The target was the mRNA interferase MazF from Caballeronia: MYRRVDTHKIPDAGDVVRLHVGPSKGNERDGYRAVLVISDVVMNEITGRFTGLPVTSTIRGWETEVPISSLERPGVALIDQIRTWSHVHRELAFRGETVTEDELDAAKYAIRAFLQL

The starting binder was a 126-residue nanobody: QVQLQESGGGLVQAGGSLRLSCAASGNTFIISPMGWYRQAPGKERELVASISYGGLTDYADSVKGRFTISRDNAKNTVYLQMNSLKPEDTAVYYCAASSYETLRRNRGRADVFDYWGQGTQVTVSS

Modelled complex:
């Protein structure tokens, strides 16, 4: 099946998805923020949600930053801003961006340490 | 092993409505995204609508605003409400379901399906 405009996809761990941001001037150029998906695709499909880490190109060198270099621009995933979003009630954009297994593993390791698991 | 059984097809005049049902049976705990495809004579099978367990829906452009997909997870049944039917909607309609294994293998693509029903004919007369 070929769909040019609306390829519906359930977020999977390792995906970088883009969330449409409201009318904030700071994000208005393309209207989206990047989020690294951590939660499992099956649970995401069942719940209609996903859990992930915001990704930013602003690098401060903090212990809560996990380097992500596999995207168009180098950046960091922010483990201290972990959050759950609806993917059913929120428009997502998928650009085919997926982090490496090593980057995903590093993010998961950092989350475990942050939460003392 | 999953079996899909369609019902609700038939002959209807243009402008009319039909509601298709698809009941899943067997090992249903392994399936998740479900959908409807159709195939008109001489044409390729095309996705009409899909729905995830969590409620994410998708529609072909040609049916948006006229067709509504829904599901009853307790009954493992998916429905397609077809309103404002046109002669070009005439086709065999197939229920389809994906496994969670296929969802993982395809990294969450909700339009890859493993299980198919035998189809139900919908004929829209002008």
């Amino acid at each position: 099946m070929y769909r040019r405009v609306d390829t519906h996809k359930i977020p999977d761990a390792g995906d970088v998805v883009r969330l449409h941001v409201g009318p904030s001037k700071g994000n208005e150029r393309d209207g989206y923020r990047a989020v690294l998906v951590i939660s499992d695709v099956v649970m995401n499909e069942i719940t209609g949600r996903f859990t992930g880490l915001p990704v930013t190109s602003t690098i401060r060198g903090w212990e809560t930053e996990v380097p992500i270099s596999s995207l168009e621009r180098p950046g960091v995933a922010l483990i201290d801003q972990i959050r759950t979003w609806s993917h059913v009630h929120r428009e997502l954009a998928f650009r085919g961006e997926t982090v490496t297994e090593d980057e995903l593993d590093a993010a998961k390791y950092a989350i475990r340490a942050f939460l003392q698991l | 092993q999953v079996q899909l059984q369609e019902s609700g097809g038939g002959l209807v005049q243009a402008g009319g409505s039909l509601r298709l049902s698809c009941a899943a049976s067997g090992n249903t705990f392994i399936i998740s995204p479900m959908g409807w495809y159709r195939q008109a004579p001489g044409k390729e099978r095309e996705l009409v609508a899909s729905i995830s367990y969590g409620g994410l829906t998708d529609y072909a452009d040609s049916v948006k605003g006229r067709f509504t997909i829904s599901r009853d997870n307790a009954k493992n049944t998916v429905y397609l409400q077809m309103n404002s039917l046109k002669p070009e909607d005439t086709a065999v309609y197939y229920c389809a379901a994906s496994s969670y294994e296929t969802l993982r293998r395809n990294r969450g693509r909700a339009d890859v399906f493993d299980y198919w029903g035998q189809g139900t004919q919908v004929t829209v007369s002008s």

Numbering runs sequentially along each chain, without an antibody scheme. The site centred on a target helix carrying V41, V42, E45 and I46, and a largely looped stretch from H8 to D15. The binder's CDR1, CDR2 and CDR3 loops all met the helix, while CDR3 also paired its backbone with target H8 and I10. All structures and outcomes here were computed, not measured.

## Variant 1: L56S and D58Y

Following L56S and D58Y in CDR2, the complex was predicted to be more stable. Binder L56 had rested against target V88, whereas serine hydrogen-bonded to target H8. Binder Y58 traded aspartate's bond to H8 for packing against target T7 and H8 and a bond to the D6 backbone. A closer fit around this loop may explain the gain, though neither replacement was isolated. Both were carried forward.

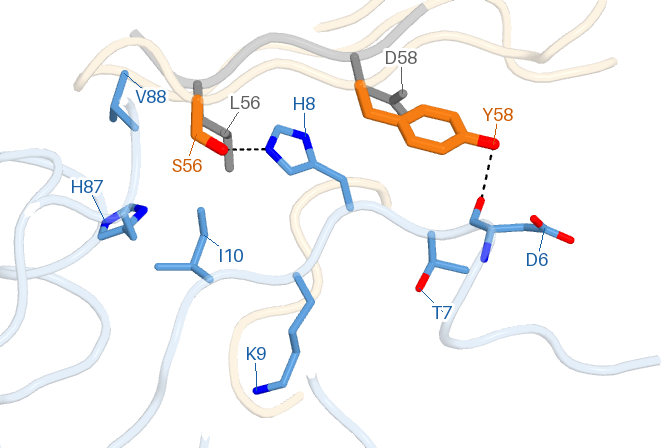
L56S and D58Y near target D6, T7, H8 and V88, with old side chains gray, new ones orange and target residues blue. These views use one predicted model apiece and draw its polar contacts as dashes; the description keeps to bonds found in a majority of the models.

## Variant 2: T57R and D111L

T57R in CDR2 and D111L in CDR3 were predicted to leave the binder less able to bind than the best design so far. Both positions only grazed the target loop, before and after. However, binder S50 and S56 lost their hydrogen bonds to target H8, suggesting that peripheral replacements can disturb neighbouring contacts.

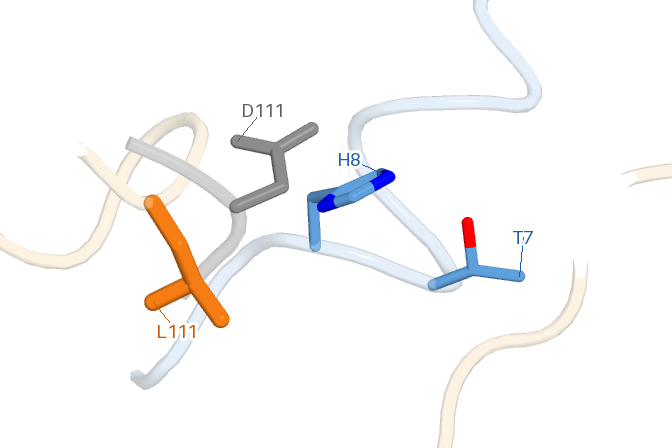
D111L beside target T7 and H8.

## Variant 3: S32Y and G55A

S32Y in CDR1 and G55A in CDR2 were expected to lower affinity. Binder S32 had hydrogen-bonded to target E45, which the bulkier tyrosine merely brushed. Position 55 stayed at the edge of target V88. Losing a bond to E45 with nothing in return was a plausible cost.

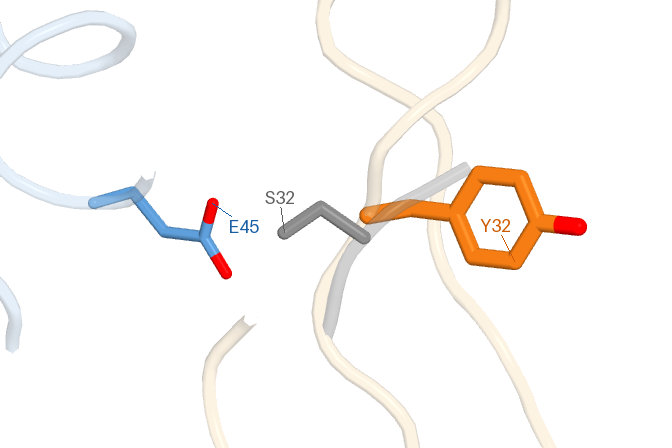
S32Y beside target E45.

## Variant 4: P33T and R109Q

By the model's reckoning, P33T in CDR1 with R109Q in CDR3 made a stronger binder than the best design so far. Binder R109 had hardly reached target H8 and K9, but glutamine's neutral amide side chain came with a hydrogen bond to the H8 backbone. T33 gave up proline's packing against target E45, and binder S32 lost its bond there. In exchange, binder Y100 packed against and hydrogen-bonded to E45. Either rearrangement could have helped, and both replacements were kept.

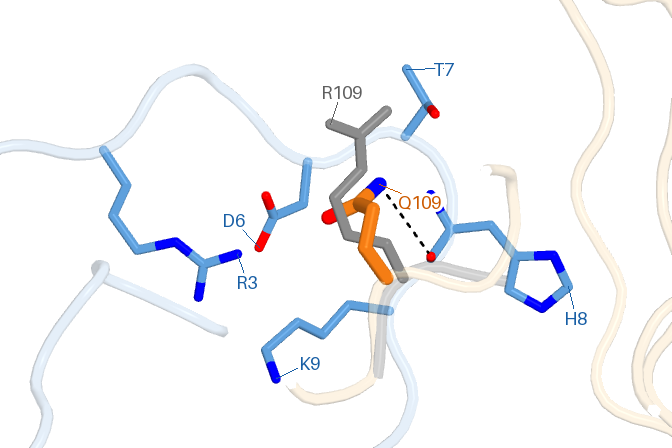
R109Q near target T7, H8 and K9.

## Variant 5: Y58I and Y100N

Scoring Y58I in CDR2 with Y100N in CDR3 suggested much poorer predicted binding. Isoleucine still packed against target T7 and H8. Asparagine, shorter and more polar than tyrosine, kept contact with target V42 but lost E45 and I46. Reduced coverage of the helix probably mattered, although binder S56 and Q109 also lost their bonds to target H8.

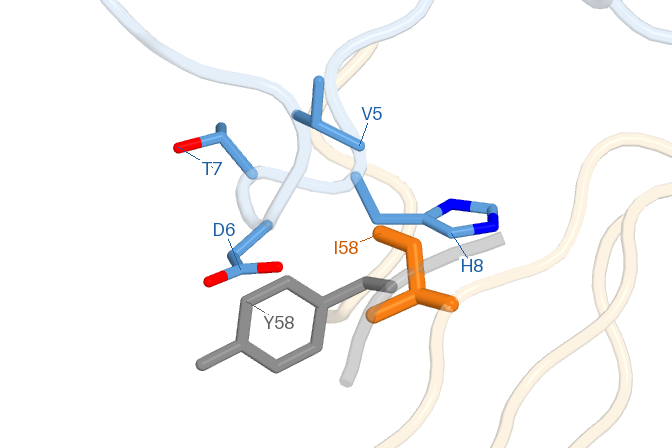
Y58I near target V5, D6, T7 and H8.

## Variant 6: G54P and Y100R

With G54P in CDR2 and Y100R, the modelled complex was far less stable. Arginine retained packing against target V42 and I46 and formed a salt bridge with E45. Proline added packing against target E45, G48 and V88, but glycine's backbone hydrogen bond to E45 disappeared. Proline has no backbone NH to donate and restricts a loop's shape, which may have outweighed the new contacts.

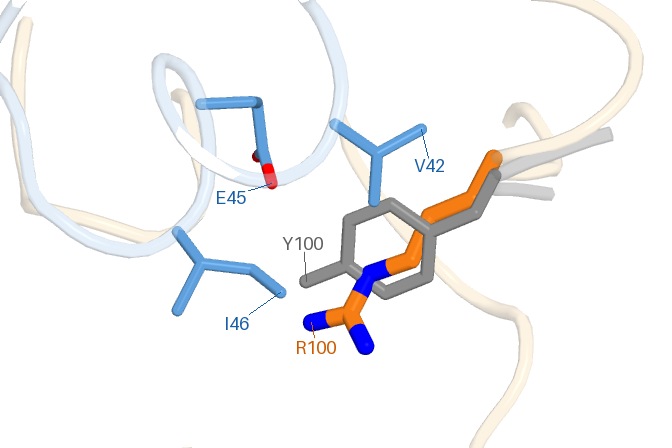
Y100R beside target V42, E45 and I46.

## Variant 7: G54D and G108N

G54D with G108N in CDR3 was predicted to leave the binder far less able to bind. These glycines had made backbone hydrogen bonds to target E45 and I10, respectively. No reliable pose emerged, so the new contacts were unknown. Glycine permits close approaches and unusual backbone angles, which one or both positions may have needed.

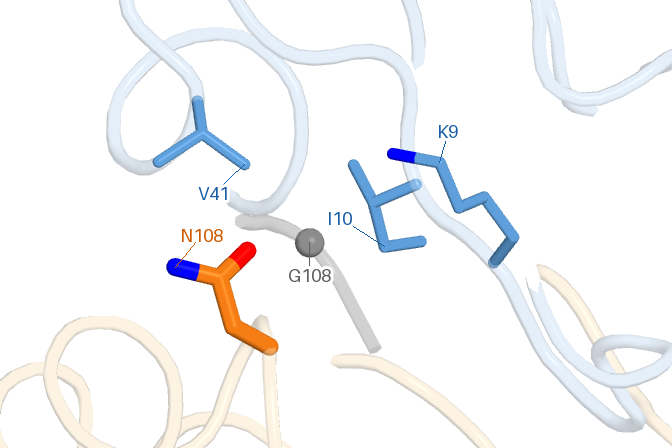
G108N laid onto the earlier design's pose, near target K9, I10 and V41.

## Variant 8: S56L and Y100L

S56L and Y100L were expected to reduce affinity. Restoring binder L56 exchanged hydrogen bonds to target H8 for packing against V88. L100 reached target V42 but lost tyrosine's contacts with E45 and I46, suggesting that hydrophobicity alone was not enough at this position.

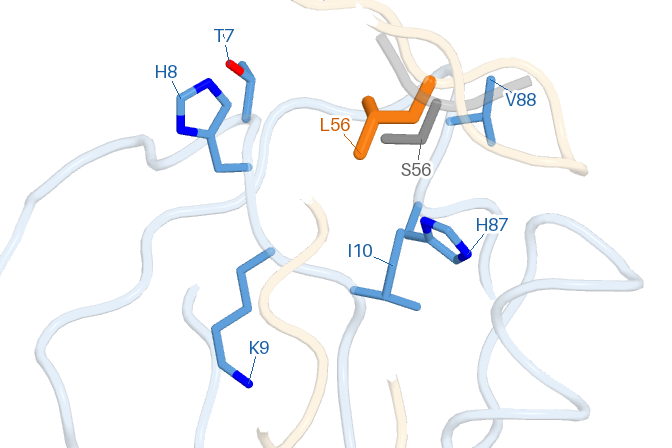
S56L near target H8, I10 and V88.

## Variant 9: Y58N and L103A

The model rated Y58N with L103A in CDR3 a far weaker binder than the best design so far. Binder Y58 had covered target T7 and H8, while L103 had lain against target V41 and E45. The variant could not be placed with confidence. Shrinking both side chains may have removed support from the loop and helix at once.

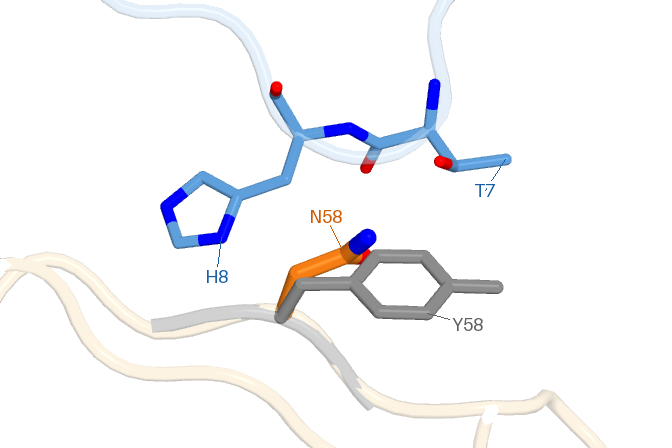
Y58N laid onto the earlier design's pose, beside target T7 and H8.

## Variant 10: S56L and A110V

Scoring S56L with A110V in CDR3 suggested roughly unchanged predicted binding. Binder L56 packed against target I10 and V88, and V110 kept alanine's packing against H8 and I10. Hydrogen bonds to target H8 vanished from binder positions 50, 56, 109 and 110, while binder L103 gained contact with I10. Hydrophobic packing apparently compensated for the lost bonds, but neither replacement was kept.

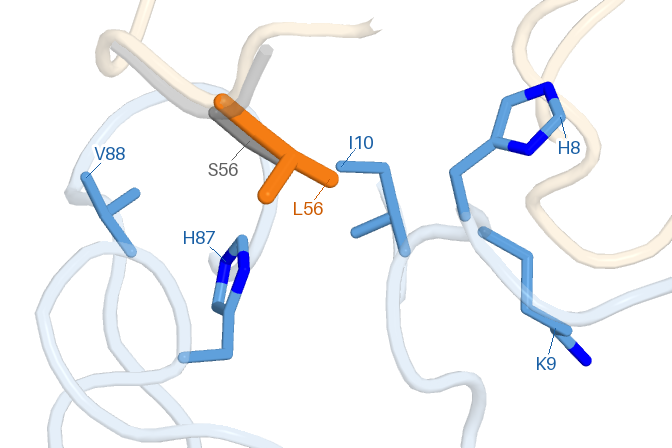
S56L among target H8, I10, H87 and V88.

## Variant 11: S52A and A110V

After S52A in CDR2 and A110V, the predicted complex was about equally stable. Alanine packed against target E45 as serine had, so that hydroxyl seemed dispensable. V110 retained the backbone bond and packing at target H8 but lost I10, and binder T33 gained a bond to E45. Variant 4 remained the best design so far.

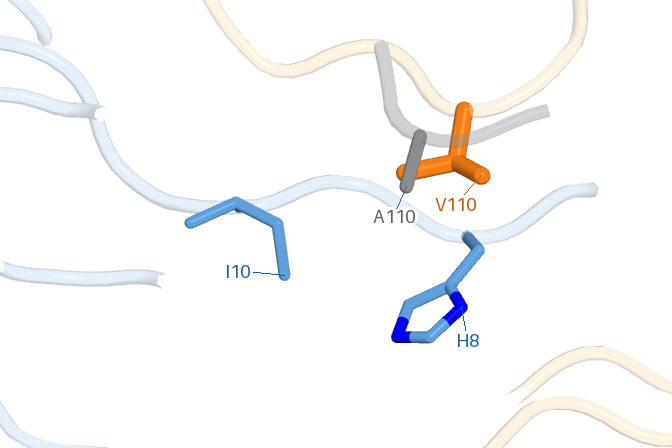
A110V beside target H8 and I10.

## Variant 12: Y100I and A110S

Y100I and A110S were predicted to leave the binder less able to bind. Like leucine, I100 kept target V42 but lost E45 and I46. Binder S110 added a hydrogen bond to the target H8 backbone while giving up packing against H8 and I10. That bond apparently could not offset the losses, which included the bonds from binder S50 and S56 to H8.

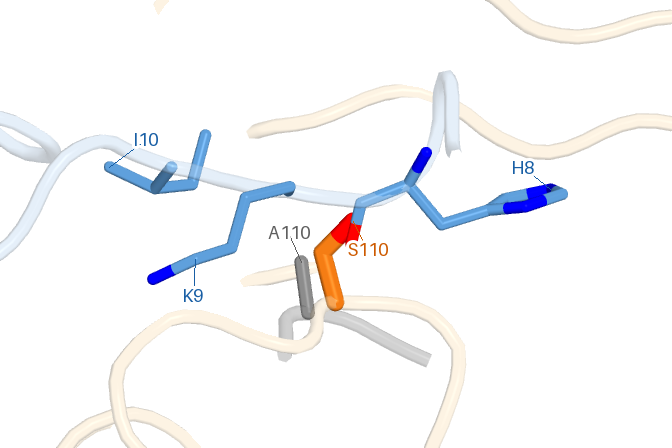
A110S beside target H8, K9 and I10.

## Variant 13: Y100V and G108R

Y100V and G108R were expected to lower affinity sharply. No dependable pose was found, leaving only the old contacts to reason from. Valine was probably too short to span target V42, E45 and I46 as tyrosine had. Arginine may have crowded the backbone pairing between binder position 108 and target I10.

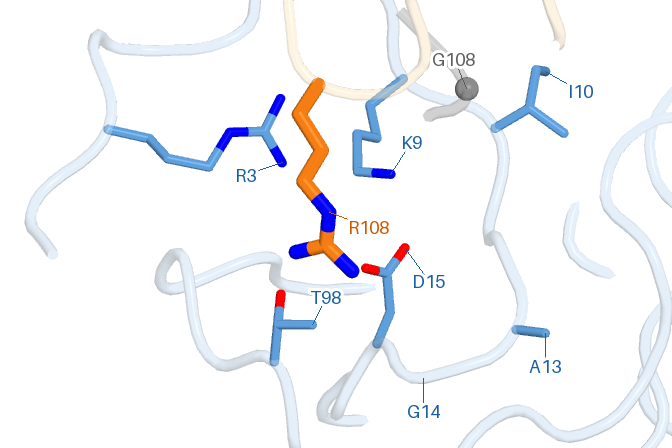
G108R laid onto the earlier design's pose, near target K9, I10 and D15.

## Variant 14: S50A and Y100F

According to the model, S50A in CDR2 with Y100F made a weaker binder than the best design so far. Each replacement removed one hydroxyl. F100 still packed against target V42, E45 and I46 but lost the hydrogen bond to E45. Binder positions 50 and 109 both lost bonds to target H8. With no new packing to compensate, these polar losses were the likely cause.

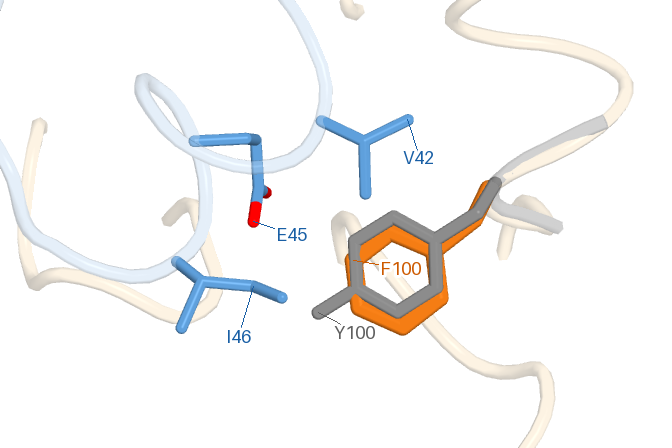
Y100F beside target V42, E45 and I46.

## Variant 15: Y58S and L103F

Scoring Y58S with L103F pointed to much poorer predicted binding. Binder S58 kept contact with target H8 but lost T7, while F103 added target I10 to leucine's contacts with V41 and E45. Binder S50 and S56 lost their bonds to H8, with S56 turning to target H87. Losing the tyrosine ring may have loosened the fit, but the contacts did not fully explain so large a drop.

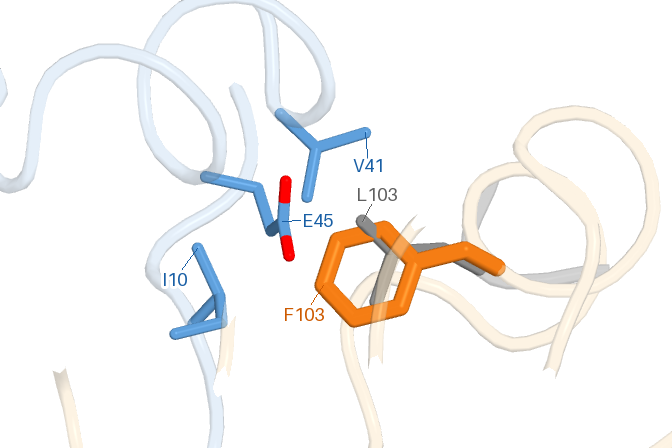
L103F beside target I10, V41 and E45.

## The resulting design

The best design overall was variant 4, carrying P33T, L56S, D58Y and R109Q. It was predicted to bind better than the start, with a confidently modelled interface.

Its sequence was: QVQLQESGGGLVQAGGSLRLSCAASGNTFIISTMGWYRQAPGKERELVASISYGGSTYYADSVKGRFTISRDNAKNTVYLQMNSLKPEDTAVYYCAASSYETLRRNRGQADVFDYWGQGTQVTVSS

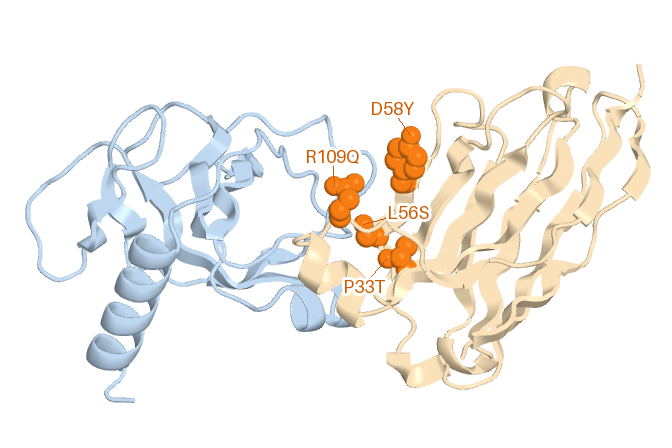
The whole final complex, with the target pale blue, the binder pale orange and side chains that differ from the start as orange spheres.

At the target helix, the predictions favored tyrosine at binder position 100, offering a ring to cover V42, E45 and I46 and a hydroxyl for E45. Every variant replacing it fared worse, although each carried a second replacement. Binder L103 supplied neighbouring hydrophobic packing. Binder R104 formed a salt bridge with target D40, and R107 with D12 and D15, though neither arginine was varied.

At the target loop, the predictions favored an aromatic binder Y58 against T7 and H8, supported by neutral hydrogen-bonding residues at binder positions 50, 56 and 109. Leucine at 56 and alanine at 52 were each tolerated alongside valine at 110.

The predictions argued against replacing binder G54 or G108, whose backbones paired with the target, and against trading either interface tyrosine at 58 or 100 for a smaller side chain. These warnings came from paired replacements, so each position's share remained uncertain.